Nanobody variants against a RelE/ParE family toxin

The target is a bacterial type II toxin-antitoxin system RelE/ParE family toxin: MNDYNVVLSQEAEADLQDYIDYIMSTYKYKAPLTALRHYEDIFNILRTLNNMPESYSIQTGTSFLRFGANVRRINYKKMAIIYTVHGGIVYIHRIIAANLIKNL

The starting binder is a nanobody: QVQLQESGGGLVQPGGSLRLSCAASGFDFRYYFMKWVRQAPEKGLEWVSTIGMGGFIIYYKDSVKGRFTVSRDNAKNTLYLQMNSLKPEDAAQYYCARRKPGSLDYGYRGQGTQVTVSS

The site is mostly helical, with an adjoining strand. Binder F33 and the CDR2 loop cover a hydrophobic patch of target L8, L16, I20, Y39 and F43, while binder K35 and R99 form salt bridges with target E13 and D18. Numbering runs sequentially along each chain, not by an antibody scheme.

All structures and outcomes here are computed predictions, and real binding may differ. Each mutant is made from and compared with the incumbent, the best design so far. Substitutions are always in the binder.

Problem: In CDR2, G54 has no steady contact and F56 rests on target F43. Is G54A/F56N a favourable change?

Solution: Yes, it is predicted to be favourable and becomes the incumbent. Both new residues lie against target Y39, and N56 hydrogen-bonds to it while keeping the F43 contact. Either substitution could be responsible.

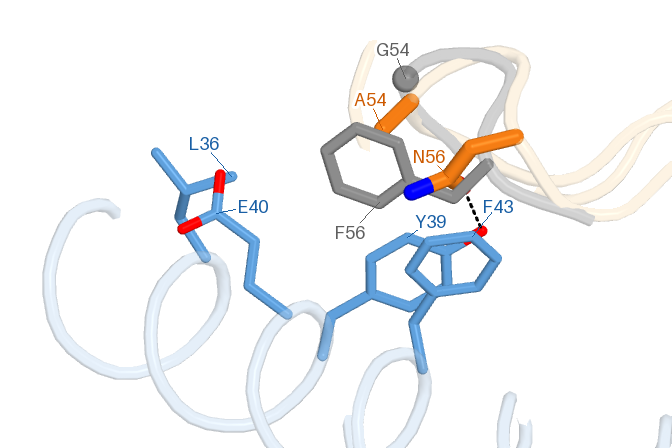
G54A/F56N near target L36, Y39, E40 and F43, with old side chains gray, new ones orange and target residues blue. Here and below, any dashes link polar atoms that lie close in one sampled model; the description keeps to bonds found in a majority of the models.

Problem: F33 in CDR1 touches target E13, L16 and Y39 and has a backbone hydrogen bond to Q17. G52 in CDR2 grazes target Y39. Does the binder attach better after F33M/G52E?

Solution: No, it is predicted to attach far less well, and no reliable pose emerges. Losing the aromatic ring or pushing a charge toward the hydrophobic patch could each explain this.

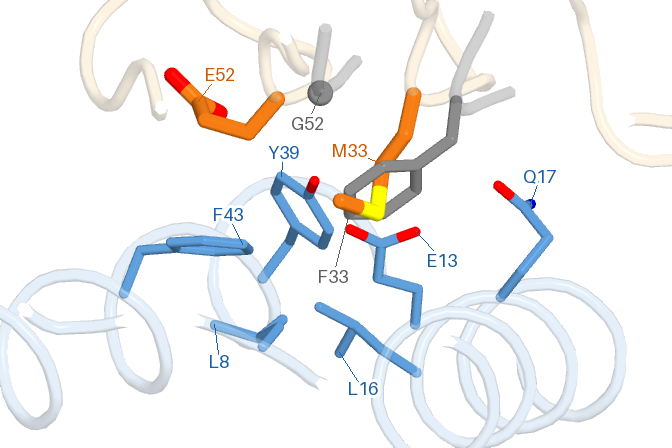
F33M/G52E with target L8, E13, L16, Q17, Y39 and F43.

Problem: Y32 in CDR1 leans on target Q17. Is binding gained or reduced with Y32H?

Solution: Gained, by prediction, and Y32H is kept. The smaller ring only brushes target Q17 and D21, while binder L104 picks up contact with target E11. These contacts do not clearly explain the gain.

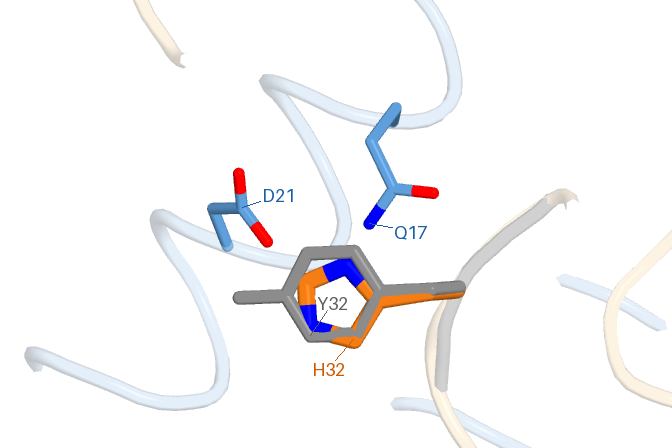
Y32H beside target Q17 and D21.

Problem: Binder N56 hydrogen-bonds to target Y39 and touches both Y39 and F43. True or false: N56S strengthens binding.

Solution: False; predicted binding is essentially unchanged, so N56 stays. Serine keeps the hydrogen bond and the F43 contact, suggesting that either small polar side chain serves.

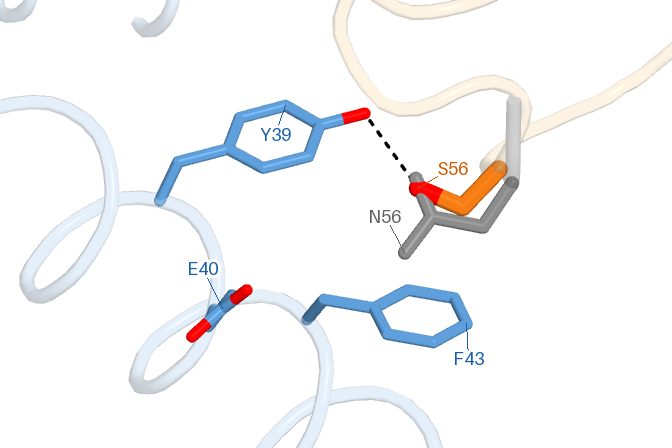
N56S beside target Y39, E40 and F43.

Problem: Binder G52 skims target Y39, and L104 in CDR3 rests on target E11. Is G52W/L104Y favourable?

Solution: No, the prediction is unfavourable. W52 reaches target L8, L16, Y39 and L46, and Y104 meets target E11 and A14. However, binder F33 and I57 lose their packing on Y39, and binder M53 its backbone hydrogen bond there. Tryptophan may be displacing useful neighbours.

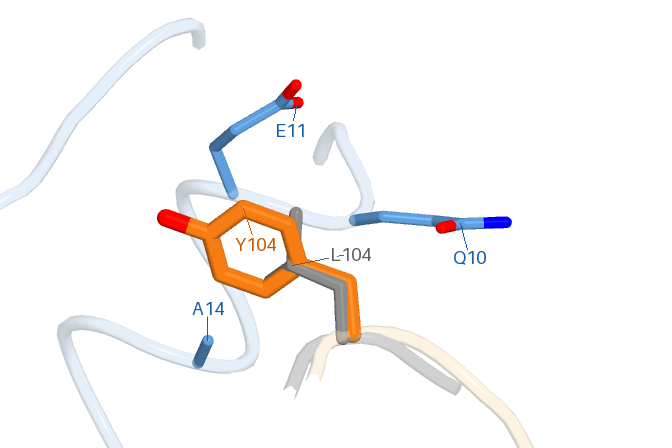
L104Y with target Q10, E11 and A14.

Problem: In CDR2, T50 and G52 lightly touch target E13 and Y39, respectively. Does T50I/G52R make the binder attach better?

Solution: No, modelled attachment is much poorer, with no dependable pose. A long, charged arginine may not fit where glycine sits, though T50I could contribute.

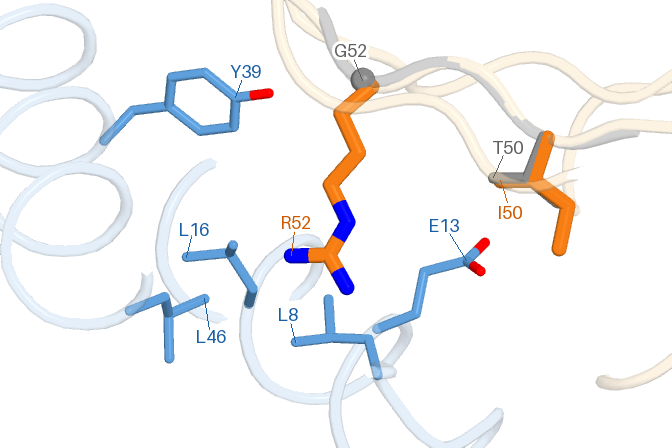
T50I/G52R laid onto the incumbent's pose, with target L8, E13, L16, Y39 and L46.

Problem: I57 in CDR2 sits against target Y39 and F43. Is binding gained or reduced with I57L?

Solution: Gained, in the model, and I57L joins the incumbent. Leucine keeps both contacts and adds target L8, which binder F33 now also reaches, although binder Y59 loses a hydrogen bond to the L8 backbone. Branching farther from the main chain probably suits this patch.

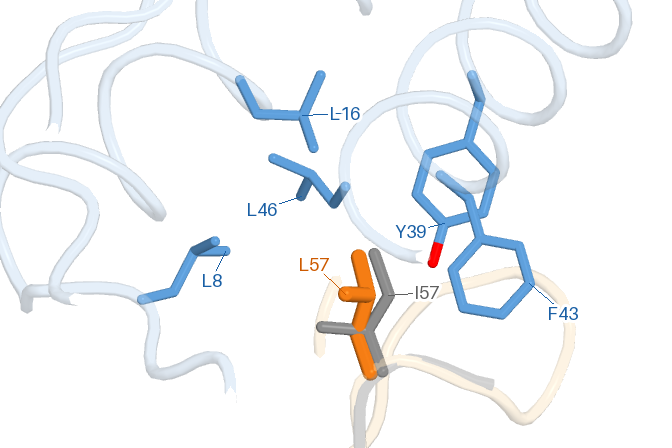
I57L among target L8, L16, Y39, F43 and L46.

Problem: Binder N56 hydrogen-bonds to target Y39, and Y106 in CDR3 grazes target Q10. True or false: N56F/Y106F strengthens binding.

Solution: False; predicted binding gets weaker. F56 touches target Y39, E40 and F43, with a backbone hydrogen bond to Y39, while F106 has no steady contact. Each substitution removes a polar group, and either loss might matter.

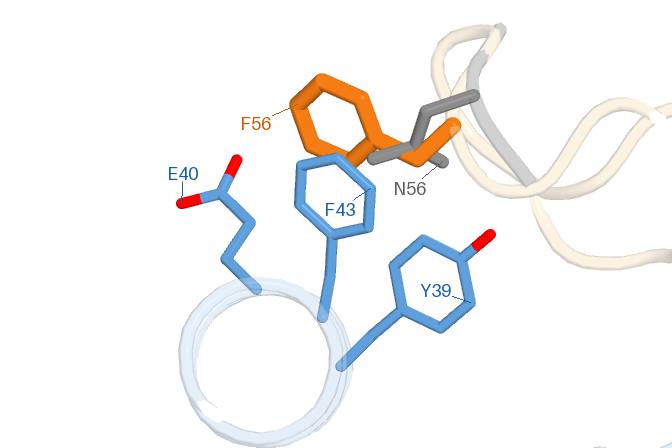
N56F from the double mutant, with target Y39, E40 and F43.

Problem: Binder F33 now spans target L8, E13, L16, Q17 and Y39. Binder L104 touches target Q10 and E11, with a backbone hydrogen bond to Q10. Is F33P/L104Q a favourable change?

Solution: No, it is predicted to be highly unfavourable, and the binder cannot be placed with confidence. Proline removes both the aromatic ring and the backbone NH, a plausible cause, but its effect is not separated from that of L104Q.

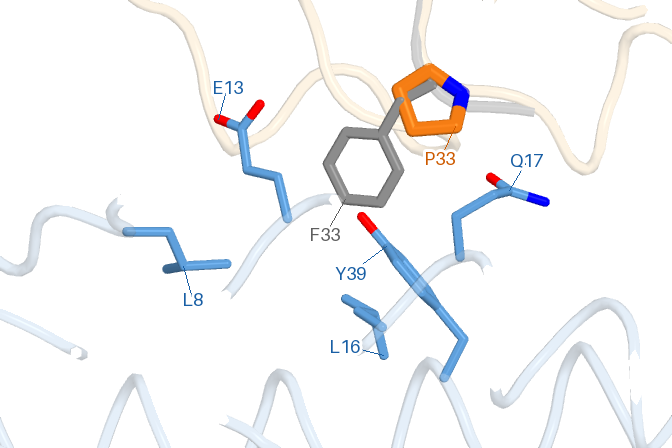
F33P with target L8, E13, L16, Q17 and Y39.

Problem: Binder N56 still bonds to target Y39 and touches F43. Does the binder attach better after N56F alone?

Solution: No, it is expected to attach less well, even without Y106F. The ring again adds target E40, but binder F33, A54 and Y59 lose contact with target L8, Y39 and V7, respectively. Its bulk seems to unsettle the surrounding fit.

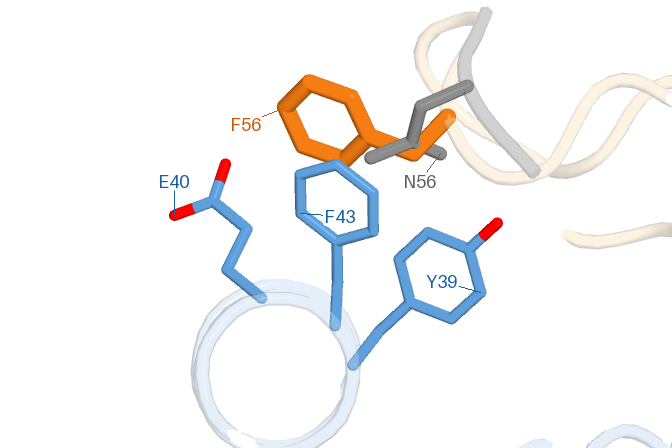
N56F beside target Y39, E40 and F43.

Problem: Y31 in CDR1 touches target M24 and P32 and has a backbone hydrogen bond to Q17. Binder L57 covers target L8, Y39 and F43. Is binding gained or reduced with Y31D/L57W?

Solution: Greatly reduced, by prediction, with no trustworthy pose. Aspartate may forfeit hydrophobic contact, tryptophan may be too large, or both.

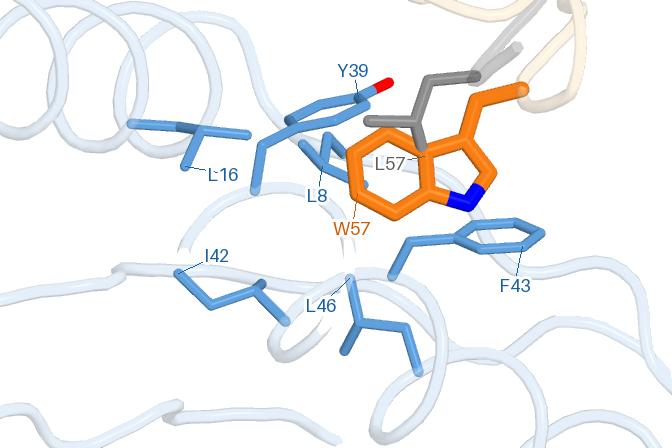
L57W among target L8, L16, Y39, I42, F43 and L46.

Problem: Binder H32 brushes target Q17 and D21, and binder A54 rests on target Y39. True or false: H32T/A54Y strengthens binding.

Solution: False; computed binding gets far weaker. T32 still grazes Q17, Y54 touches target L36 and Y39, and binder R99 gains contact with Q17. The contacts do not account for the drop.

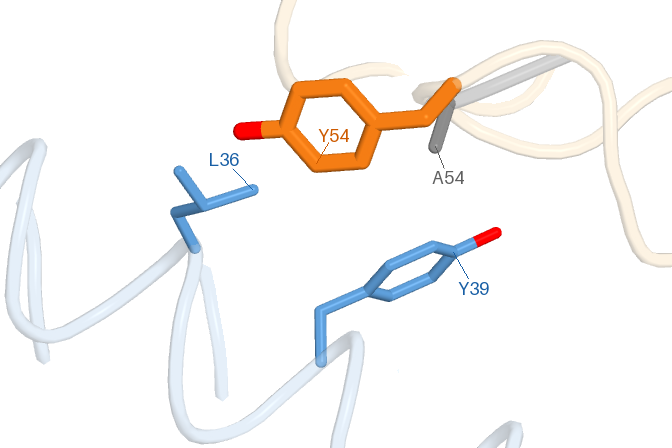
A54Y beside target L36 and Y39.

Problem: Binder F33 lies among target L8, L16 and Y39, also touching E13 and Q17. Is F33R favourable?

Solution: No, the prediction is strongly unfavourable. In a different pose, R33 forms salt bridges with target D15 and D18 but lies near the like charge of target R94. The hydrophobic patch probably cannot accommodate arginine.

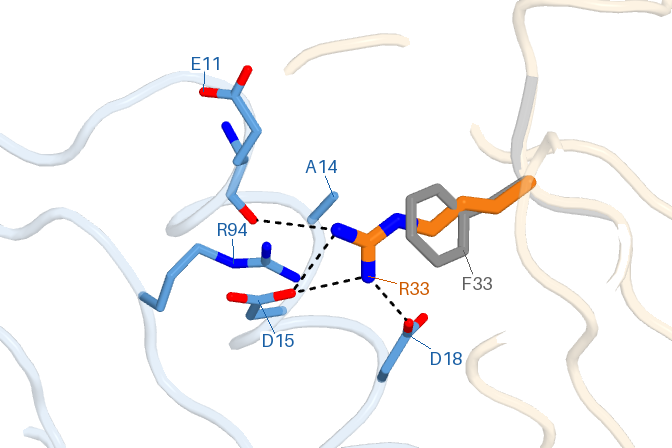
F33R with the old binder laid onto the new pose, near target E11, A14, D15, D18 and R94.

Problem: Binder T50 only just reaches target E13. Does the binder attach better after T50Q?

Solution: No, modelled attachment is about as before, and T50 stays. Glutamine also skims E13. Binder Y106 gains a hydrogen bond to E13 while binder F33 loses target L8, changes that may cancel.

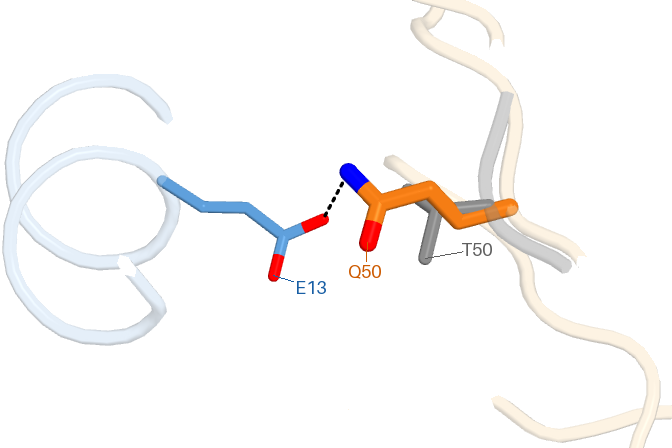
T50Q beside target E13.

Problem: K35 in CDR1 forms a salt bridge with target E13, and binder Y106 brushes target Q10. Is binding gained or reduced with K35G/Y106L?

Solution: Sharply reduced, in the model. The pose changes, and neither new residue makes steady contact. The lost salt bridge is a likely factor, though K35G is not tested alone.

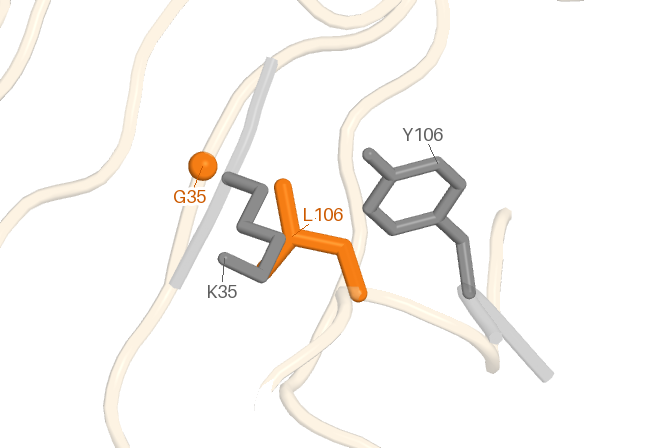
K35G/Y106L with the old binder laid onto the new pose and no target residue close enough to draw.

Problem: Binder G52 makes only glancing contact with target Y39. True or false: G52V strengthens binding.

Solution: False; predicted binding gets much weaker. Valine meets target F43, and binder F33 shifts toward it, losing its Y39 contact and its backbone hydrogen bond to target Q17. Every mutant replacing G52 fares worse, suggesting that a side chain here disturbs the neighbours.

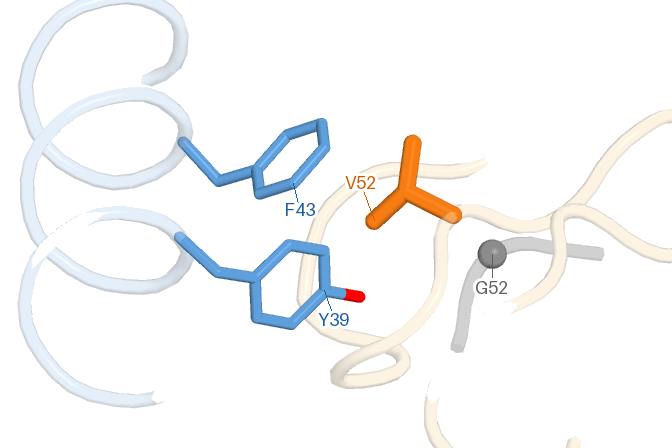
G52V beside target Y39 and F43.

Problem: R99 in CDR3 lies on target A14 and forms a salt bridge with target D18. Is R99I a favourable change?

Solution: No, it is predicted to be very unfavourable. Isoleucine makes no steady contact, and binder F33 loses target L8. Arginine's reach and charge appear necessary to engage D18.

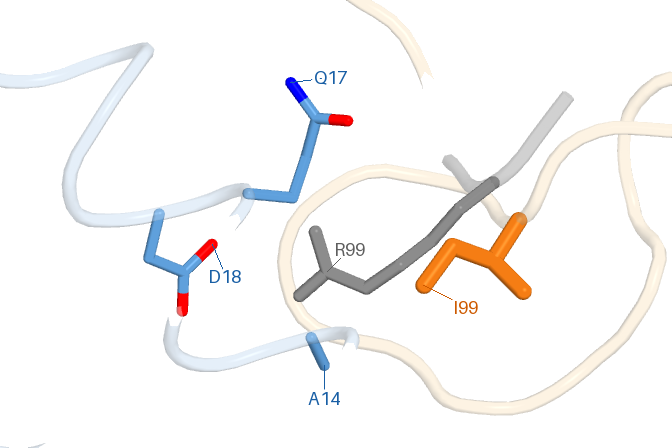
R99I with target A14, Q17 and D18.

The best design carries Y32H/G54A/F56N/I57L and is predicted to bind far better than the start, with a confidently modelled interface: QVQLQESGGGLVQPGGSLRLSCAASGFDFRYHFMKWVRQAPEKGLEWVSTIGMAGNLIYYKDSVKGRFTVSRDNAKNTLYLQMNSLKPEDAAQYYCARRKPGSLDYGYRGQGTQVTVSS

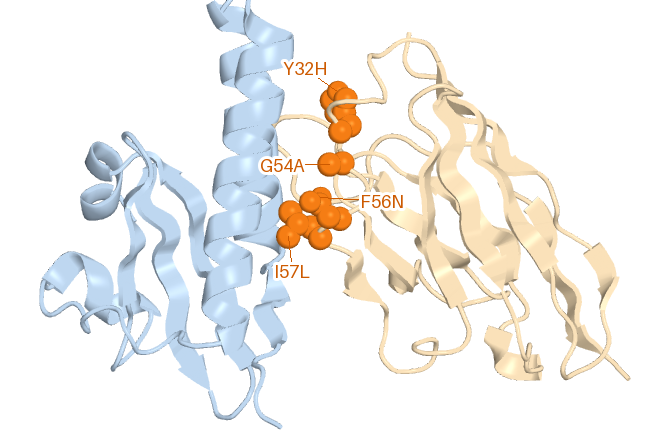
The final complex, with the target pale blue, the binder pale orange and side chains that differ from the start as orange spheres.

The predictions favour a close hydrophobic fit around target L8, L16, I20, Y39 and F43, supplied by the binder's aromatic F33 and aliphatic M53 and L57. Beside these, they favour glycine at binder position 52, alanine at 54 and a small hydrogen-bonding side chain at 56. Positive K35 and R99 on the binder match target E13 and D18. Binder Y31, Y59 and L104 hold the edges, and histidine is preferred to tyrosine at 32.

They argue against charge at 33, side chains at 52, a bulky ring at 56 and giving up the salt bridges. Extra contacts from a larger residue seem to be a poor trade when they cost its neighbours their hold on target Y39.